Substitutions in a minibinder against a cadherin-like beta sandwich domain

The target is a cadherin-like beta sandwich domain-containing protein from Actinomycetes.

Target sequence: MAKPLSIIPRIRGSIVPKNFKTISVTVSAGASTGTATVTAGSLVLGIYPAGNQDQFVDNVAISSTTLTVTLAANATAANQYKVTILEP

Starting binder sequence: GSKLVVDIFALNKDTGKWRKYELIIESDGTVKAYRIDDNGNKTPLPVDPEEVNEAIKNGSYSSRSLSFDDELDQYAIAAAATAYMEDKGLFDSD

Backbone model:
Amino acid sequence: MAKPLSIIPRIRGSIVPKNFKTISVTVSAGASTGTATVTAGSLVLGIYPAGNQDQFVDNVAISSTTLTVTLAANATAANQYKVTILEP
Amino acid sequence: GSKLVVDIFALNKDTGKWRKYELIIESDGTVKAYRIDDNGNKTPLPVDPEEVNEAIKNGSYSSRSLSFDDELDQYAIAAAATAYMEDKGLFDSD
């Protein structure tokens, strides 16, 4: 059972620390993309499995406030990912 | 640069209480994590360094090793390790 928890990680010793965090992105069954809202200027750090995955990830990109996960083909069932981002 | 220390502050949104954790990641593959109480006492968390290092490796998109001397790579390492440990429930608030 998941707890209602908010995580704020910081690298120790950073002079100008930046926020990094994990967001969830779902690509619905039959779709090849899923999105999440991010702060403009965010960068993708990585992407990790968070459940069902039946297609390879083709791309993860941010345009303005929209983070988009694109799969190589349409998801058969809902695919779930965690994406790590660095905020400006 | 052979070592990263990540301070992790976890807020339980139901109680308003904070918990503090410390995550230590070294370039030799060493990973240690602790819960830190209000007096500063550290209690080890059951972390598997091999699983954490695999998460760091798999999340970078590229096959290149992440450098502990590069600022962006430092964030990628810290974020991957933090995300893995959060997924394992290691930062649960009770």

All structures and binding effects described here come from computer prediction, not from experiments.

Round 1. Q: The starting design is the first template, meaning the best design so far. What does L4Y, in its first strand, do? A: It is predicted to weaken binding. The binder's Leu4 packs against the target's Ile11, whereas the larger, more polar tyrosine only grazes it, suggesting that an aliphatic side chain fits better here. Farther along, binder Ala10 gains contact with target Pro4 and binder Leu11 with target Leu5, while binder Lys13 and Asp14 let go of Pro4. The template keeps Leu4.

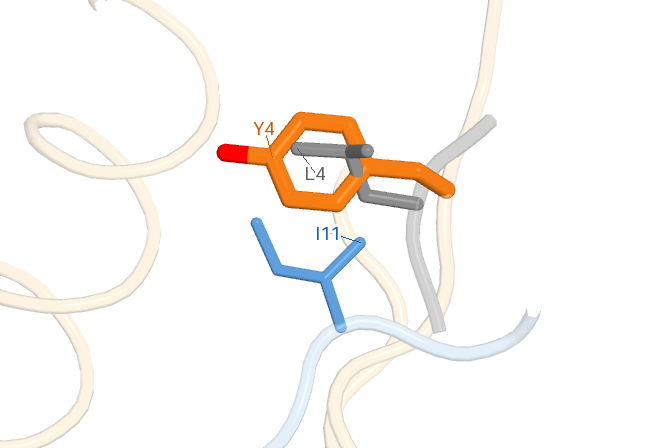
L4Y beside target Ile11, with the old side chain in gray, the new one in orange and target residues in blue. Dashes in these pictures mark polar contacts in a single prediction; the description keeps to bonds found in a majority of the models.

Round 2. Q: How does N12L, at the far end of that strand, fare? A: The modelled interaction gets stronger. Binder Asn12 only brushes target Pro4 and Leu5, and leucine makes no lasting contact with the target. The neighbouring contacts shift just as in round 1, which had the opposite outcome, so they do not explain the gain. Leucine may help indirectly, since it favors a strand conformation more than asparagine does. N12L enters the template.

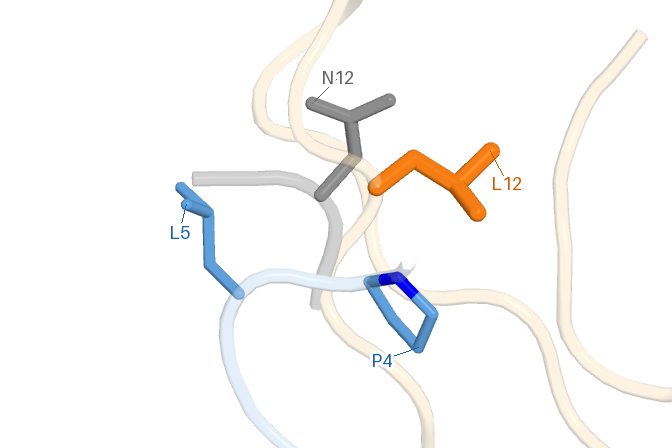
N12L with target Pro4 and Leu5.

Round 3. Q: What comes of F9W/K13F/Y61P, which changes the first strand and two loops? A: The variant is predicted to bind more tightly. Binder Trp9 retains the backbone hydrogen bond to target Ile8 and lays its broader ring against Arg10. Binder Phe13 touches target Leu5, as the lysine did, and also reaches Ala2. Binder Pro61 gives up the tyrosine's packing on target Ile47 and its hydrogen bonds to the stretch from Asp58 to Val60, and merely skims Leu45 and Gly46. In the binder's tail, Ser93 gains a hydrogen bond to the backbone of target Ala2, and Asp92 leaves target Met1. No single substitution can be credited, and all three are carried forward.

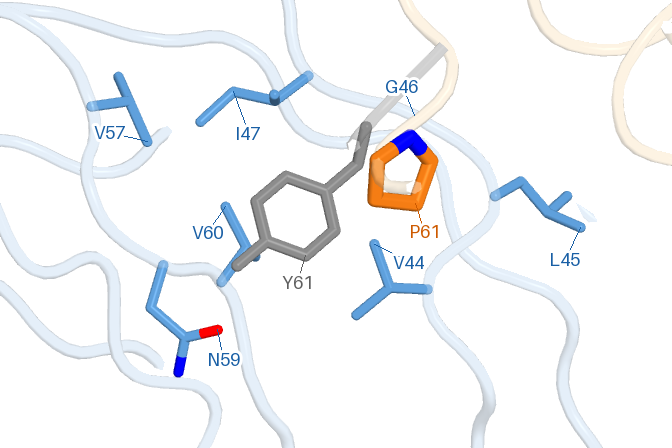
Y61P with target residues including Leu45, Gly46, Ile47, Asn59 and Val60.

Round 4. Q: What is the effect of L11F in the first strand? A: Predicted binding is essentially unchanged. Like leucine, binder Phe11 forms backbone hydrogen bonds with target Leu5 and Ser6 and packs on Leu5, though it no longer packs on Ser6. Elsewhere, binder Leu12 meets target Pro4, binder Asp92 pairs with target Lys3, and binder Trp9 leaves target Arg10. The position probably works mainly through its backbone, which either residue supplies. Leu11 stays.

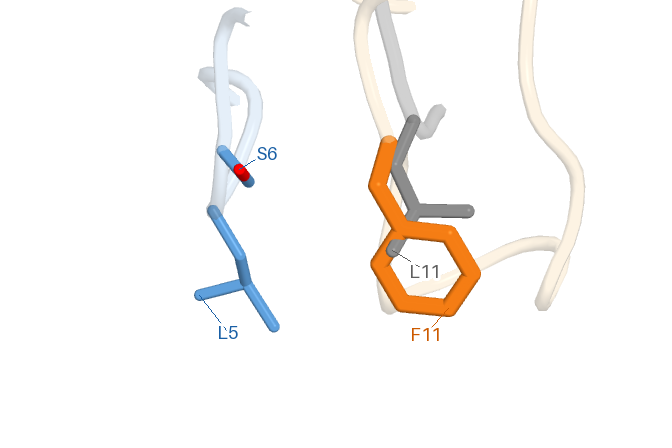
L11F with target Leu5 and Ser6.

Round 5. Q: What happens with Y75K in the binder's second helix? A: The result is a large predicted loss. Binder Tyr75 sits among target Ile11, Lys18, Phe20, Leu45 and Leu86, and hydrogen-bonds to the backbone of Lys18. With lysine, the complex cannot be placed reliably, so there are no new contacts to read. A flexible, charged chain is probably a poor replacement for a ring in such hydrophobic surroundings. The template retains Tyr75.

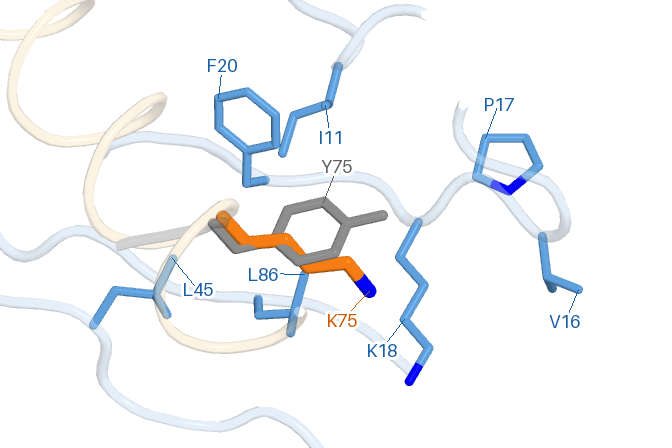
Y75K overlaid on the template's pose, with target residues including Ile11, Lys18, Phe20, Leu45 and Leu86.

Round 6. Q: And Y75G, which removes that side chain altogether? A: The modelled interaction gets far weaker, and the binder's position is again uncertain. Glycine can provide neither the packing around target Phe20 nor the side-chain hydrogen bond to Lys18, and it tends to destabilize helices. Since it brings no charge, the loss of tyrosine itself may be the problem it shares with lysine. The substitution is dropped.

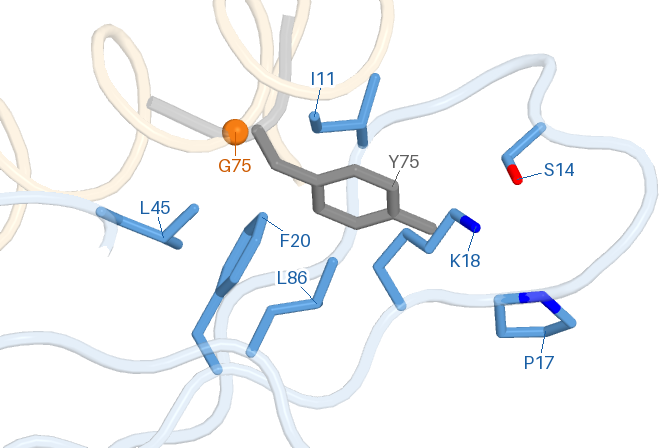
Y75G with target residues including Ile11, Lys18, Phe20, Leu45 and Leu86.

Round 7. Q: How does A76V, one residue along the helix, compare with the template? A: It is predicted to bind much more weakly. Binder Ala76 rests its methyl group on target Leu45, while the valine variant has no dependable binding mode. The helix may lie too close to the target here to admit a branched side chain, and valine is also less suited to helices. Ala76 remains.

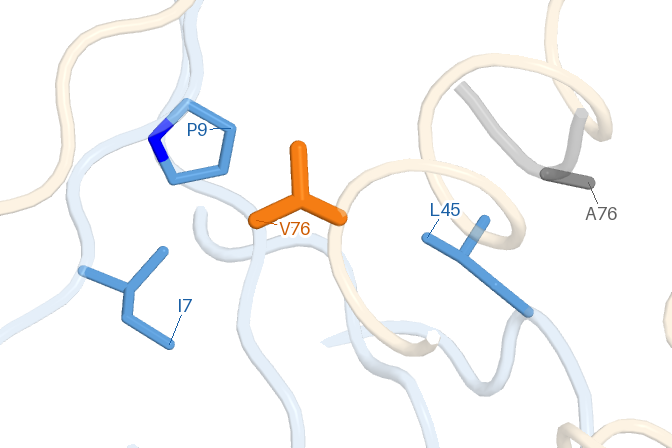
A76V overlaid on the template's pose, with target Ile7, Pro9 and Leu45.

Round 8. Q: What does S93A do in the binder's tail? A: It makes no appreciable difference to predicted binding. Binder Ser93 holds the backbone of target Ala2 through both its own backbone and its hydroxyl, and alanine keeps only the backbone bond. The hydroxyl seems dispensable, perhaps because water can replace it near the chain ends. Ser93 is kept.

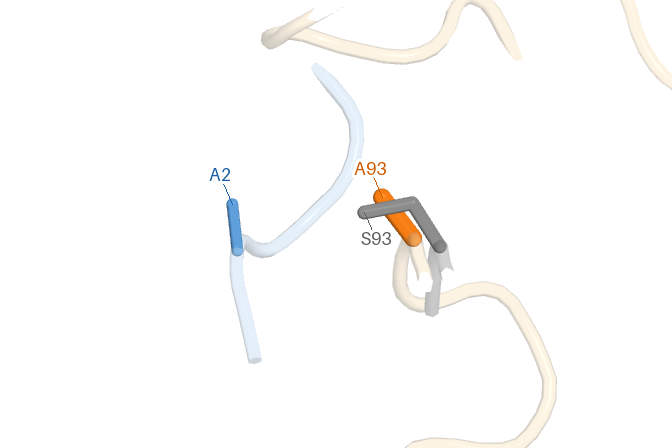
S93A with target Ala2.

Round 9. Q: What follows from Y75M in the second helix? A: Binding is predicted to weaken sharply, with no trustworthy placement of the binder. Methionine is hydrophobic and comfortable in a helix, yet it fails to stand in for binder Tyr75 among target Ile11, Phe20, Leu45 and Leu86. Together with lysine and glycine, this suggests that the site needs the broad ring, its hydrogen bond to target Lys18, or both. The template is unchanged.

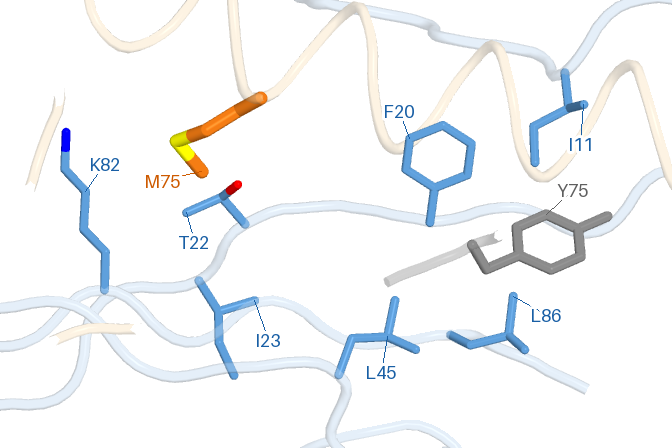
Y75M overlaid on the template's pose, with target residues including Ile11, Phe20, Leu45 and Leu86.

Round 10. Q: What is the outcome of D7E, which lengthens an acidic side chain in the first strand? A: It brings a predicted loss. Binder Glu7 preserves aspartate's backbone hydrogen bond with target Arg10 and its salt bridge with Arg12, and even adds packing on Arg12. However, binder Val6 loses contact with target Pro9, and binder Trp9 with Arg10. The extra length may preserve the charge pair at the expense of the strand's fit. Asp7 stays in the template.

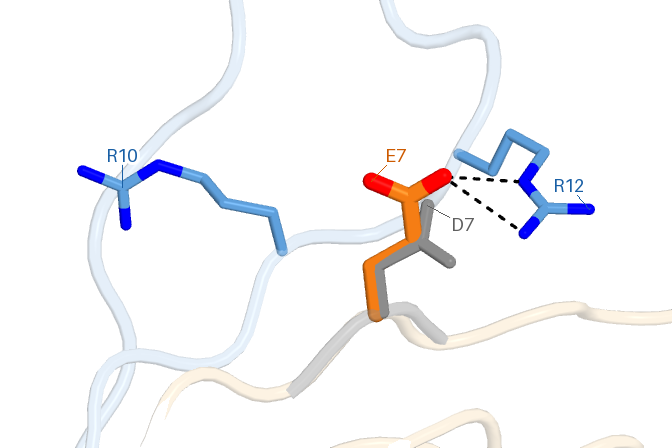
D7E with target Arg10 and Arg12.

Round 11. Q: How does V5T, in the same strand, turn out? A: The modelled interaction holds about steady. Binder Thr5 makes the same backbone hydrogen bond and packing with target Arg12 as valine does. The two residues have a similar branched shape that suits strands, and this appears to matter more than polarity beside the arginine. Val5 is retained.

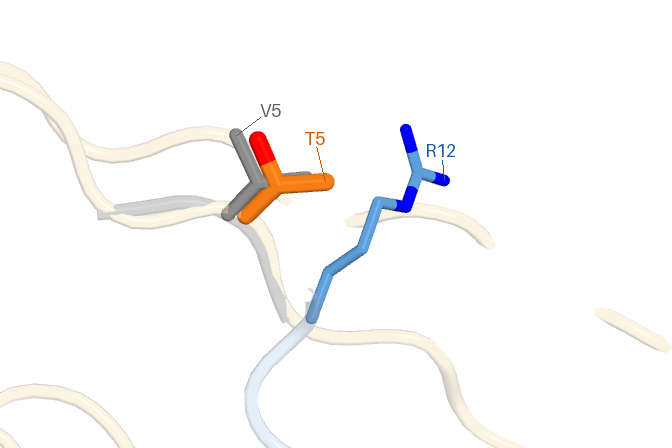
V5T with target Arg12.

Round 12. Q: What about F13M, in the loop after the first strand? A: The variant is predicted to bind about as well as the template. Binder Phe13 packs on target Ala2 and Leu5, while methionine reaches only Leu5. The Ala2 contact therefore seems to contribute little, and a ring is apparently not required here. Phe13 stays.

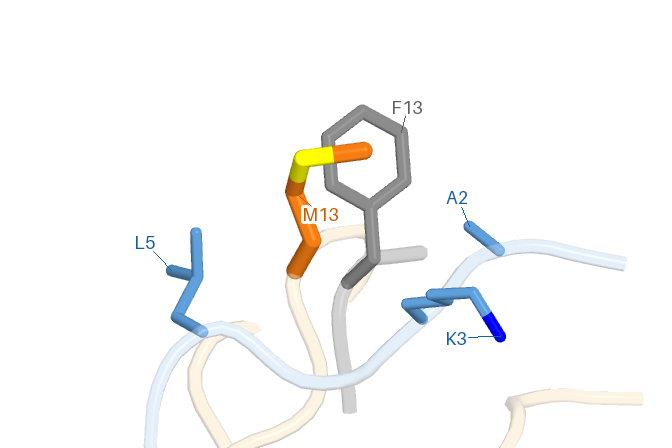
F13M with target Ala2, Lys3 and Leu5.

Round 13. Q: What does E86M do, late in the second helix? A: It is predicted to weaken binding. Both glutamate and methionine pack on target Ile7. Binder Pro61 gains packing on target Leu45 and binder Asp87 a salt bridge with target Lys82, while binder Trp9 leaves target Arg10 and binder Ser93 loses its side-chain bond to target Ala2. Those last contacts also vanished without penalty in rounds 4 and 8, so the contacts give no clear explanation. The template keeps Glu86.

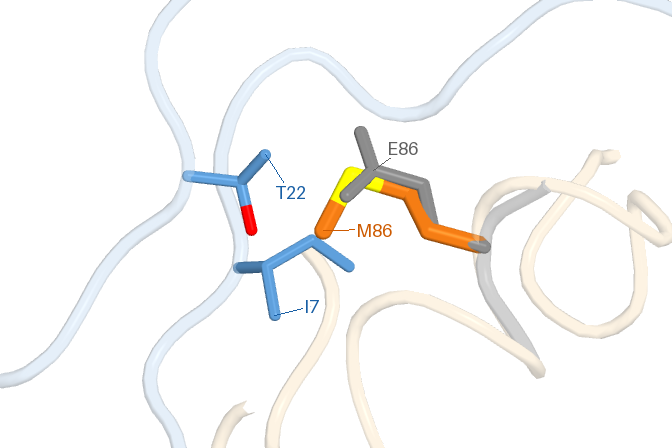
E86M with target Ile7 and Thr22.

Round 14. Q: How does W9V/F13E/A78V, spanning the first strand, its following loop and the second helix, fare? A: The modelled interaction gets much weaker, and no reliable complex emerges. Valine at binder position 9 removes the ring that lay on target Arg10, glutamate at 13 puts a charge where phenylalanine met target Ala2 and Leu5, and valine at 78 adds bulk where alanine fitted against target Ile11 and Phe20. Any of these could contribute, and their effects cannot be separated. None is adopted.

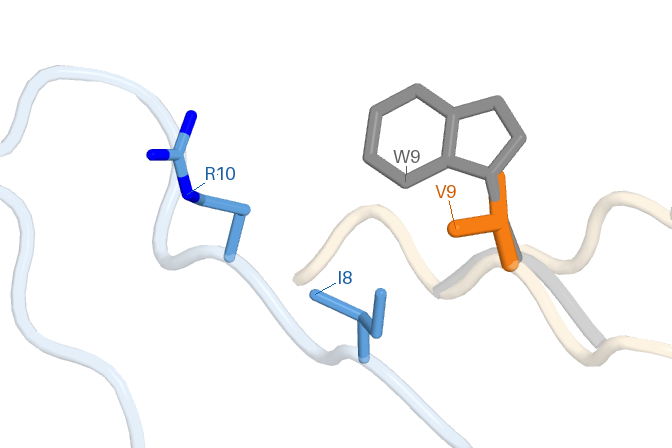
W9V with target Ile8 and Arg10.

Round 15. Q: What results from L4F/D7L/Y75S, in the first strand and second helix? A: There is a large predicted loss, with the binder's placement left in doubt. Binder position 4, by now only lightly touching target Ile11, becomes bulkier, and Leu7 cannot form aspartate's salt bridge with target Arg12. Binder Ser75 has a hydroxyl but lacks tyrosine's reach and ring. The earlier results at 75 make it a likely contributor, although this round does not isolate it. All three are discarded.

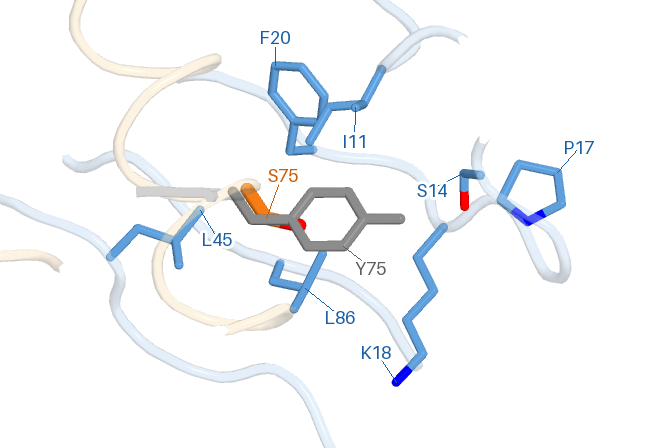
Y75S overlaid on the template's pose, with target residues including Ile11, Lys18, Phe20, Leu45 and Leu86.

Round 16. Q: What happens with A55M in the binder's first helix? A: It is predicted to strengthen binding. Binder Ala55 hardly reaches target Tyr48, whereas methionine packs against it. The long, flexible side chain probably fills spare room, and sulfur-containing side chains often sit well on aromatic rings. Binder Asp87 also gains a salt bridge with target Lys82, but that appeared in the unfavorable round 13 too, making the new packing the likelier cause. A55M joins the template.

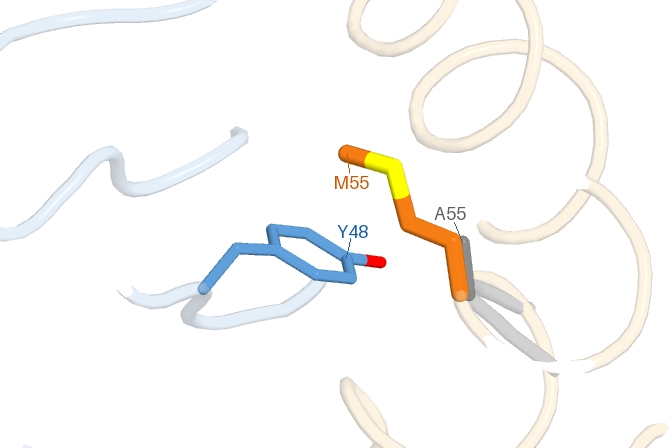
A55M with target Tyr48.

The best design overall carries F9W/N12L/K13F/A55M/Y61P. It is predicted to bind far more tightly than the starting design, and its interface is modelled with confidence.

Final binder sequence: GSKLVVDIWALLFDTGKWRKYELIIESDGTVKAYRIDDNGNKTPLPVDPEEVNEMIKNGSPSSRSLSFDDELDQYAIAAAATAYMEDKGLFDSD

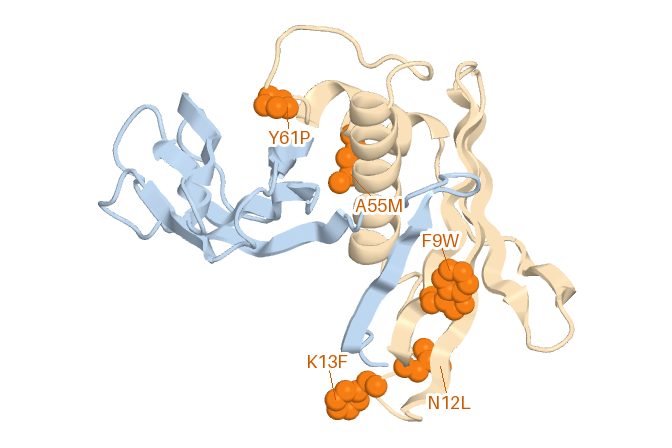
The whole final complex, with the target in pale blue, the binder in pale orange and side chains that differ from the start as orange spheres.

For this target, the predictions favor a binder strand that pairs through its backbone with target Leu5, Ser6, Ile8, Arg10 and Arg12. Along that strand they prefer leucine to tyrosine at binder position 4, aspartate to glutamate at 7, facing target Arg12, and leucine to asparagine at 12. Binder positions 5, 11 and 13 tolerate the similarly shaped or hydrophobic replacements tried, while Trp9, Phe13 and Pro61 are supported as a gain only in combination.

The predictions also favor a helix lying on the target's hydrophobic surface, with binder Tyr75 among Ile11, Phe20, Leu45 and Leu86 and bonded to the backbone of Lys18. Binder position 76 is best kept small against target Leu45, and the closely packed alanines at 78, 79 and 80 may be similarly constrained. Glutamate is preferred to methionine at 86, while position 55, on the other helix, benefits from a long hydrophobic side chain that reaches target Tyr48. The changes most to avoid, by these predictions, are taking away the aromatic side chain at binder position 75 and crowding the helix face beside it.